# Swaps in a nanobody against DNA-3-methyladenine glycosylase

The target is DNA-3-methyladenine glycosylase from Phlebobranchia.

Target sequence: MSRIKSGYNLRMSRKRIPPDDRRQTSKYFKPIPTPDKNKRIDDAFYHVGCQKTAKSLLGMTIARRLGGTTLRCKIVEVEVYTADDKSSHSYNLKQTKRNEAMFMKAGTLYVYMTYGMYYCMNISSAGKGDAVLLRAAEPLEGFEIMQENRAKSTSEKQKKNVTNGPSKLCQALAITKEQDKLDLSTSEEMWLEIGTAVNENEIITCKRIGLNEKRSGDWALKPLRFYIYGNPYVSFKDKLKENNRKI

Starting nanobody, numbered sequentially along its chain: QVQLVETGGGLVQPGGSLRLSCTASGYTADFSFDNWVRQAPGKGLEWLSGIITIDGATYYVDSVKGRFTISRDNAKNTLYLQMNSLQPDDTAVYFCARHESELGGLDDIDYWGQGTQVTVSS

Backbone model:
Amino acid sequence: MSRIKSGYNLRMSRKRIPPDDRRQTSKYFKPIPTPDKNKRIDDAFYHVGCQKTAKSLLGMTIARRLGGTTLRCKIVEVEVYTADDKSSHSYNLKQTKRNEAMFMKAGTLYVYMTYGMYYCMNISSAGKGDAVLLRAAEPLEGFEIMQENRAKSTSEKQKKNVTNGPSKLCQALAITKEQDKLDLSTSEEMWLEIGTAVNENEIITCKRIGLNEKRSGDWALKPLRFYIYGNPYVSFKDKLKENNRKI
Amino acid sequence: QVQLVETGGGLVQPGGSLRLSCTASGYTADFSFDNWVRQAPGKGLEWLSGIITIDGATYYVDSVKGRFTISRDNAKNTLYLQMNSLQPDDTAVYFCARHESELGGLDDIDYWGQGTQVTVSS
């Protein structure tokens, strides 16, 4: 059963350029966590509705295999998109070649490119056309490789902030359209693992980022972004919602 | 209402450099994706580079990566494009373009500048 699951065999389809023999990621080179924290999330996780799936993703680990190395991040910020949402690619159940993953089995990775250059990744959820955008994550393993995957420049002020935005996260994990439609329950390139559950009182609920009321109407204001209070990798904090938080 | 004004275009020899500027006036949103786009004679629009205001993340099309550098001075509300190693096929009208949403593409741009001509010729 747990034999090699390879819908995209990294040895066959990928040029073998593992990180150099300093594969240790300096401050993230730690022993593998307990089995409970490295356990792959199974298919049932994704079948509970988009908003519940989104909140449940907070604190879970996203894992990305690159050659002989696996990168890991803790998910800390997500957004919900549904088929009745004017902001969604699937608005009014419109299915296109770009957004096919939103209409596939729950737990399918949906990766798209915007502005011709940067990628965002989403996880399809129960309900046709529903998906959760991954906006930000906290690096757990493979930090130095993530830095290398981001554009490297001495003028790059964000050498430590490699995963605090949706396109930054994709760049750090080497995610492109090649990972679109991966089944996260079976893929050996990319999957989710059980992490540390996040209590409801640790979750900030606020409006989504980068939506325009002129295009999305009142949907741009709906509180469909969720993030872990106090985490430094959240891409943009809603100060008002944080100040009104109850413990 | 935001107005975008480009400057810094002109005639340059192959291998030369130019720095384009785009100054925004009027009130702007806290979030924006500021872009450089060009249109060569008889061609469509070509997106070149973008920068996100809230975190400074930059993006480039492969054909200009390493030669062009996008940057922004937030205090002056000014977007820049440093263009090095210019070649004749870089000849175009260069536009700055601002999008005040993370979603969409070039057809979703909220504000366009008037453009500045860059000509690379011996």

All structures and binding effects here are computed rather than measured, and they may be mistaken.

## 1. H99->G

Is H99->G, in the binder's CDR3 loop, likely to strengthen binding?

Result: Yes, likely. Binder H99 rests against target Y115 and hydrogen-bonds to it, whereas glycine makes no lasting contact. The binder shifts: its W47 and Y60 now engage target Y118 in place of its F33 and I52, and its E100 takes over from F31 against target G210. The gain may come from this repositioning. The candidate becomes the incumbent.

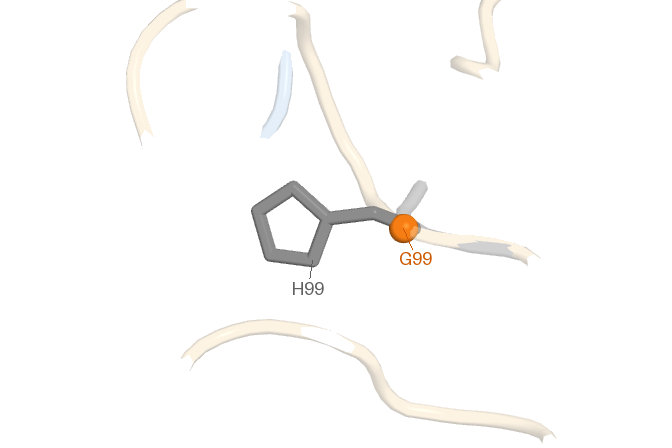
H99->G with the old binder laid onto the new pose, old side chain in gray and new in orange; no target residue, blue in other close-ups, is near enough to draw. These views use one predicted model apiece and draw its polar contacts as dashes; the text follows the consensus of the predictions, so the two can differ.

## 2. S101->D and L103->A

Could the CDR3 swaps S101->D and L103->A weaken the interaction with the target?

Result: Yes, they likely weaken it greatly. In the incumbent, binder S101 grazes target Y115 and G210, while binder L103 lies against target C120 and P166. The candidate cannot be placed reliably, so its contacts are unknown. Added charge, lost hydrophobic bulk or both could be responsible, and neither swap is kept.

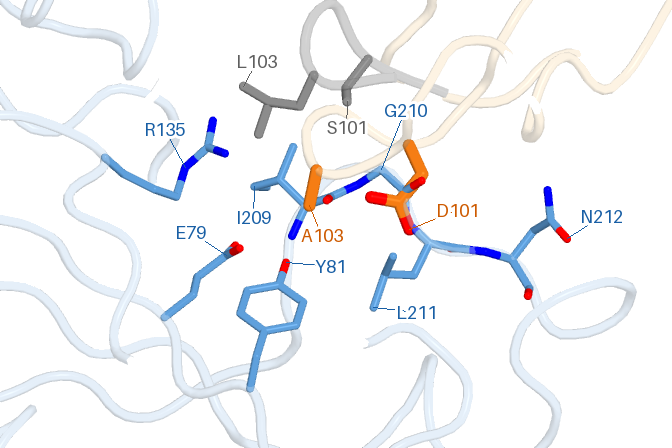
S101->D and L103->A laid onto the incumbent's pose, with target residues including E79, R135, G210 and L211.

## 3. A57->Q, S101->D and D107->Q

Does combining A57->Q in CDR2 with S101->D and D107->Q in CDR3 improve binding?

Result: No, a regression is predicted. Binder A57 only brushes target K168, and the longer glutamine hydrogen-bonds to target R150. Binder D101 remains as loosely engaged as the serine, and Q107 loses a faint contact with target R215. The pose also shifts, separating binder F31, W47 and I54 from target I209, Y118 and F236, respectively. That lost packing may outweigh the new hydrogen bond. The incumbent stays.

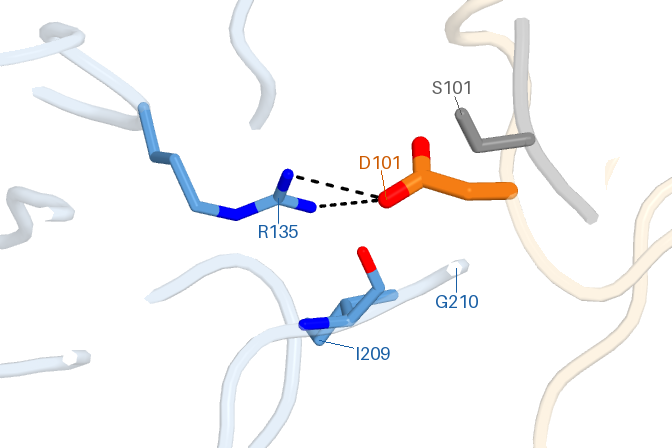
S101->D with target R135, I209 and G210.

## 4. S101->D

Is S101->D alone likely to strengthen binding?

Result: No, it probably weakens it. The binder's serine sits lightly against target Y115 and G210, and with aspartate no dependable pose emerges. This swap is therefore unfavorable by itself, though those slight contacts do not explain why. It is dropped.

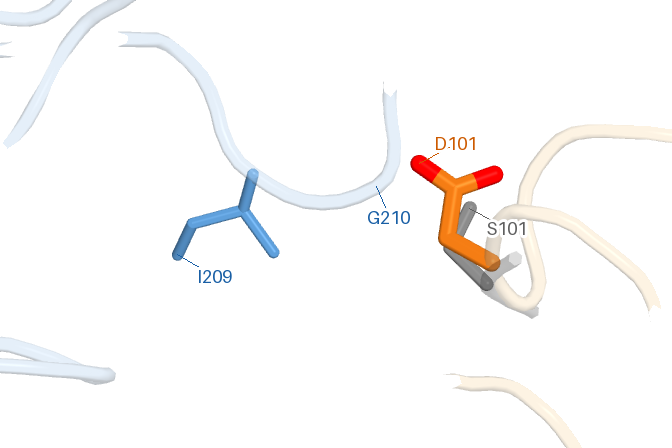
S101->D with target I209 and G210.

## 5. A57->Q, S101->D and L103->A

Could A57->Q, S101->D and L103->A together weaken the interaction?

Result: Yes, a large loss is likely. The incumbent's A57 and S101 hardly meet the target, but its L103 packs against target C120 and P166. The candidate has no trustworthy pose. As in candidate 2, the loss exceeds that of S101->D alone, which casts suspicion on shortening the leucine. Nothing carries forward.

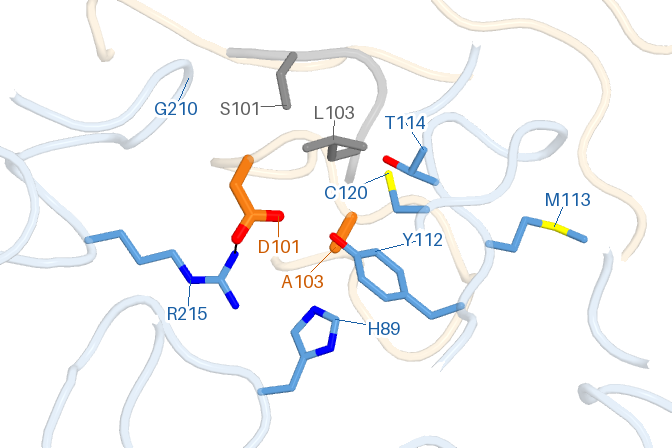
S101->D and L103->A with target residues including Y112, C120, G210 and R215.

## 6. D107->Q

Does the D107->Q variant represent an improvement in binding?

Result: No; predicted binding is neither better nor worse. Binder D107 only skims target R215, and glutamine finds no stable partner. The negative charge seems to contribute little in this pose, and the incumbent keeps its aspartate.

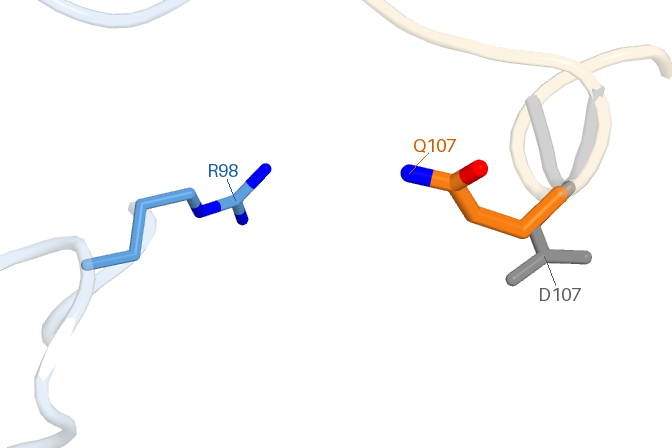
D107->Q with target R98.

## 7. Y59->L

Is Y59->L, in the binder's CDR2, likely to strengthen binding?

Result: No, it probably weakens it severely. Binder Y59 leans on target Y118 and hydrogen-bonds to target S167. Leucine has neither an aromatic ring nor a hydroxyl, and the candidate yields no reliable pose. Either feature may matter, since being hydrophobic does not appear to be enough. Tyrosine stays.

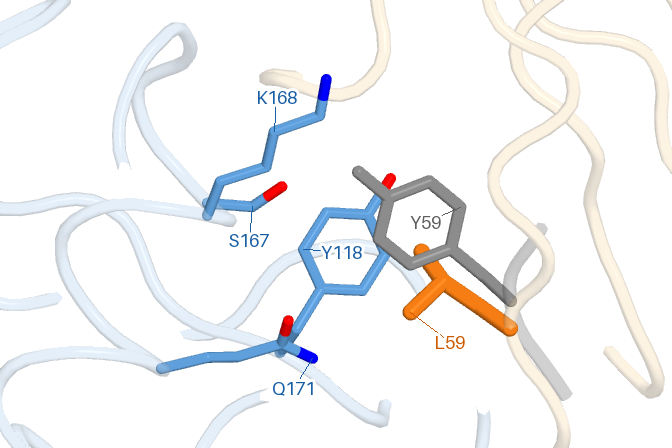
Y59->L with target Y118, S167, K168 and Q171.

## 8. I54->T

Could I54->T, also in CDR2, weaken the interaction?

Result: Unlikely; it should stay similar. Both side chains rest on target F236. Threonine is branched like isoleucine and retains a methyl group, which may be enough for this contact. The incumbent keeps I54.

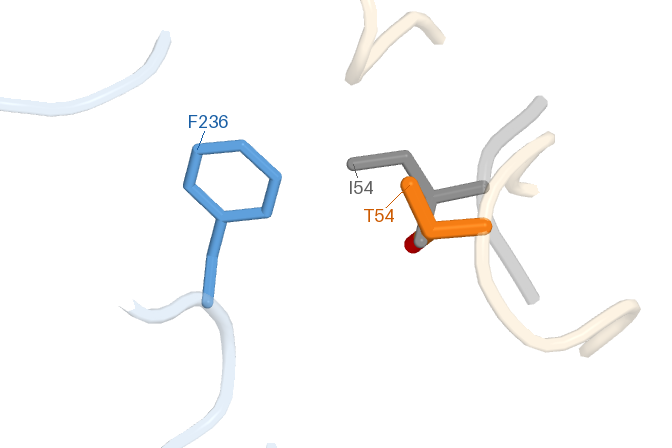
I54->T with target F236.

## 9. F31->W, A57->Q and G99->N

Does a candidate with F31->W in CDR1, A57->Q in CDR2 and G99->N in CDR3 represent an improvement in binding?

Result: Yes, a predicted improvement. Binder F31 touches target I209, and the larger tryptophan extends to target Y115 and G210 as well. Binder Q57 again hydrogen-bonds to target R150. Binder N99 gains the packing and hydrogen bond with target Y115 that glycine lacks.

The pose shifts, bringing binder F33 and Y59 onto target M117, while binder W47 leaves target Y115 and Y118. Binder D55 trades its salt bridge with target K168 for packing. Each swap adds contact, so none can take sole credit. All three enter the new incumbent.

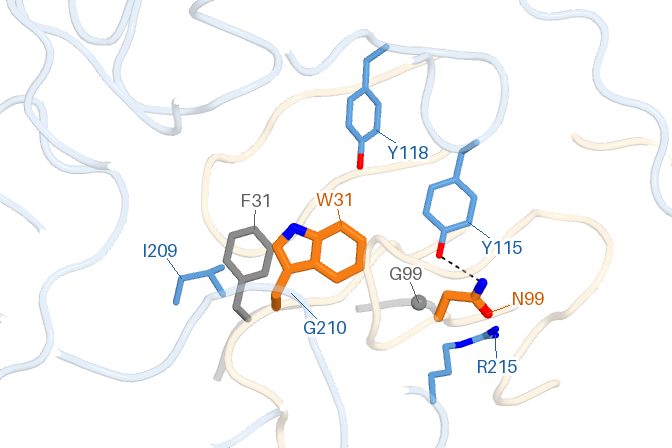
F31->W and G99->N with target Y115, Y118, I209, G210 and R215.

## 10. S101->D

Is S101->D likely to strengthen binding in this new incumbent?

Result: No, it probably weakens it. Binder S101 now hydrogen-bonds to the backbone of target G210, while its own backbone bonds to target Y115. Aspartate keeps the Y115 bond, touches target N212 and forms a salt bridge with target R215, but loses the G210 bond. Elsewhere, binder Y59 gains a hydrogen bond to target S167, and binder D110 loses its salt bridge with target K214. Serine's hydroxyl can donate a hydrogen bond and a carboxylate cannot, which may explain the preference. Serine stays.

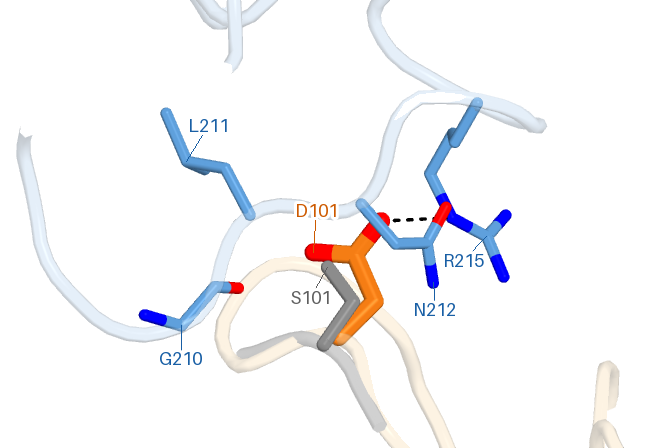
S101->D with target G210, L211, N212 and R215.

## 11. L103->A

Could L103->A alone weaken the interaction?

Result: Yes, it likely weakens it sharply. Binder L103 now nestles against target S87 and L211, and the alanine candidate cannot be positioned with confidence. A methyl group is presumably too short to replace that packing, suggesting that leucine anchors CDR3. The incumbent stands.

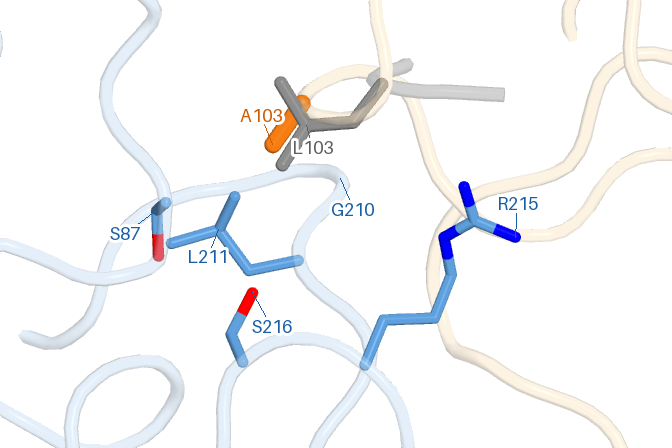
L103->A with target S87, G210, L211, R215 and S216.

## 12. E102->R and G105->T

Do the CDR3 swaps E102->R and G105->T improve binding?

Result: Yes, an improvement is expected. Binder E102 forms a salt bridge with target R135. Arginine pairs instead with target E79 and hydrogen-bonds to target Y81 and the I209 backbone, although it brings positive charge close to R135. The backbone bond to target G210 survives. Binder position 105 only grazes target Y115, as glycine or as threonine. The arginine's contacts are more striking, but this candidate cannot show which swap helps. Both join the incumbent.

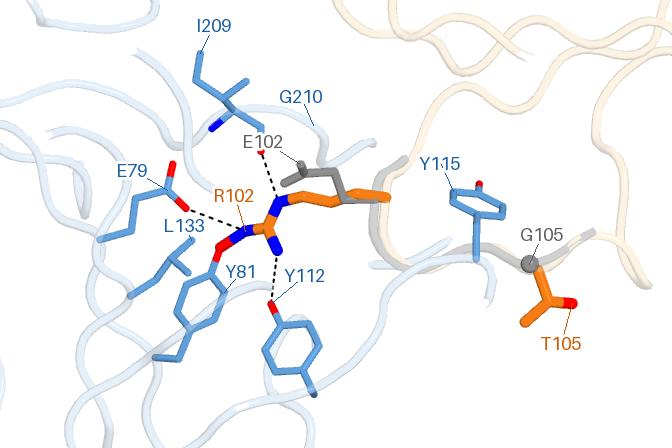
E102->R and G105->T with target residues including E79, Y81, Y115, I209 and G210.

## 13. S101->D and L103->A

Are S101->D and L103->A likely to strengthen binding alongside the binder's R102 and T105?

Result: No, they probably weaken it greatly. Binder D101 gains a salt bridge with target R215 but gives up the bond to target G210, and binder A103 no longer reaches target S87 or L211. Although binder Y59 picks up target S167, binder E100, D108 and D110 lose bonds to target N212, R215 and K214, respectively. The disturbance seems to spread along CDR3, and both swaps are discarded.

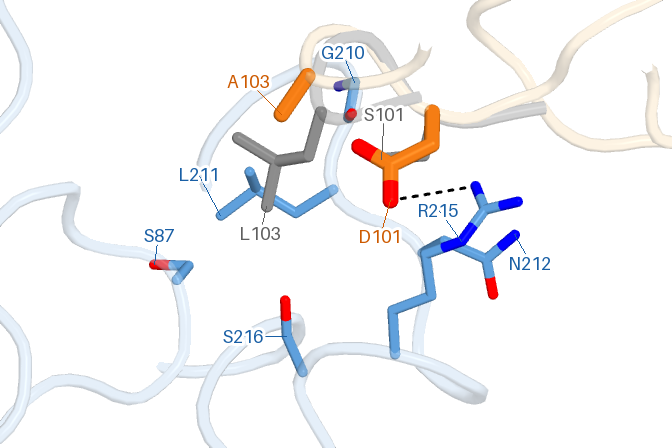
S101->D and L103->A with target S87, G210, L211, N212, R215 and S216.

## 14. R102->E

Could R102->E, which restores the binder's glutamate, weaken the interaction?

Result: Unlikely; it should stay similar. Glutamate gives up target E79, Y81 and I209, regains the salt bridge with target R135 and hydrogen-bonds to target Y118. The backbone bond to target G210 persists. With both an acid and a base nearby, the site apparently accommodates either charge.

Because this candidate retains binder T105, it suggests that G105->T contributes to the gain in candidate 12, though threonine's slight contact does not explain how. The incumbent keeps R102.

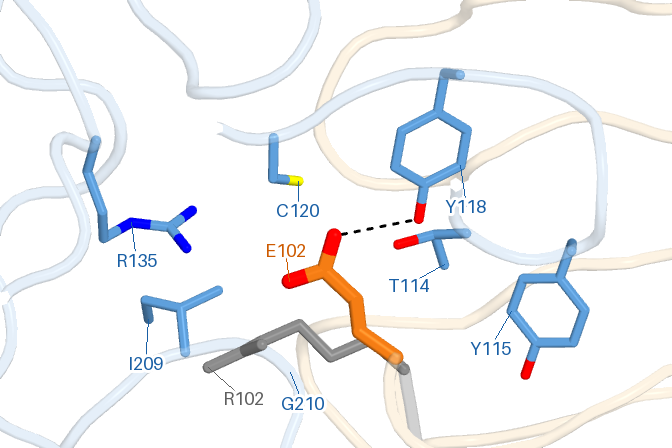
R102->E with target residues including Y118, R135, I209 and G210.

## 15. S101->D

Does S101->D alone improve the current incumbent's binding?

Result: No, a regression is predicted. Aspartate again exchanges serine's bond to target G210 for a salt bridge with target R215. Binder W31 and D55 gain contacts, but binder W47, Y59 and E100 lose theirs with target K5, Y8 and N212, respectively. The setback is smaller than in candidate 13, which supports a separate cost for L103->A. The swap is not kept.

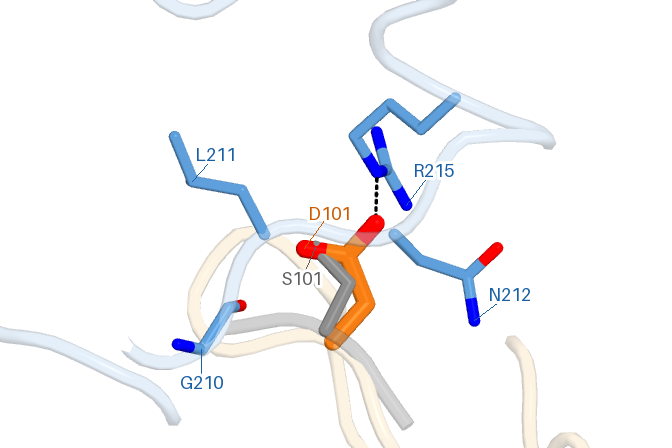
S101->D with target G210, L211, N212 and R215.

## 16. S101->D and D107->Q

Are S101->D and D107->Q together likely to strengthen binding?

Result: No, they probably weaken it. Binder D101 makes the same exchange as before. Binder D107 now has a salt bridge with target R3, which neutral glutamine loses. Despite new contacts for binder W31, D55 and Y59, binder D108 and D110 lose their salt bridges with target R215 and K214, respectively. Preserving the loop's net charge does not appear to rescue D101, and the incumbent stays.

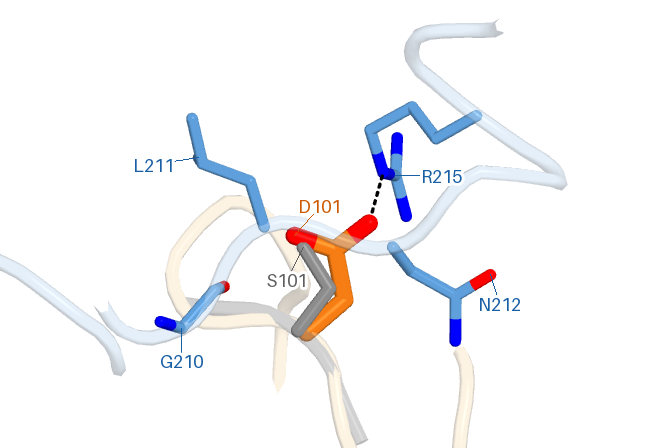
S101->D with target G210, L211, N212 and R215.

## The final design and what the target favors

The best design is candidate 12: QVQLVETGGGLVQPGGSLRLSCTASGYTADWSFDNWVRQAPGKGLEWLSGIITIDGQTYYVDSVKGRFTISRDNAKNTLYLQMNSLQPDDTAVYFCARNESRLGTLDDIDYWGQGTQVTVSS

It carries F31->W, A57->Q, H99->N (by way of glycine), E102->R and G105->T. It is predicted to bind far better than the starting nanobody, with moderate confidence in the modelled interface.

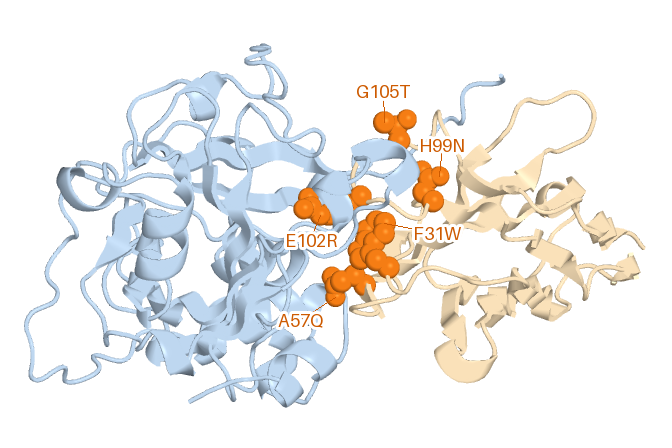
The whole final complex, target in pale blue and binder in pale orange, with side chains that differ from the start as orange spheres.

The predictions most clearly favor three binder features: a bulky hydrophobic leucine at 103 against target S87 and L211, a tyrosine at 59 against target M117 and Y118, and a small hydrogen-bond donor, serine, at 101 beside the backbone of target G210.

They also favor, as a group, a broad aromatic ring at binder position 31 over target I209 and G210, and amides at binder positions 57 and 99 that bond to target R150 and Y115. Threonine at binder position 105 appears helpful on indirect evidence. Binder position 102 accepts arginine or glutamate, and 54 accepts isoleucine or threonine. The binder's acidic D107, D108 and D110 complement target R3, R215 and K214 in the final model, although D107 seems dispensable in an earlier pose.

The predictions argue against shrinking binder L103 to alanine, replacing its Y59 with leucine, or putting aspartate at its position 101, even where that creates a salt bridge.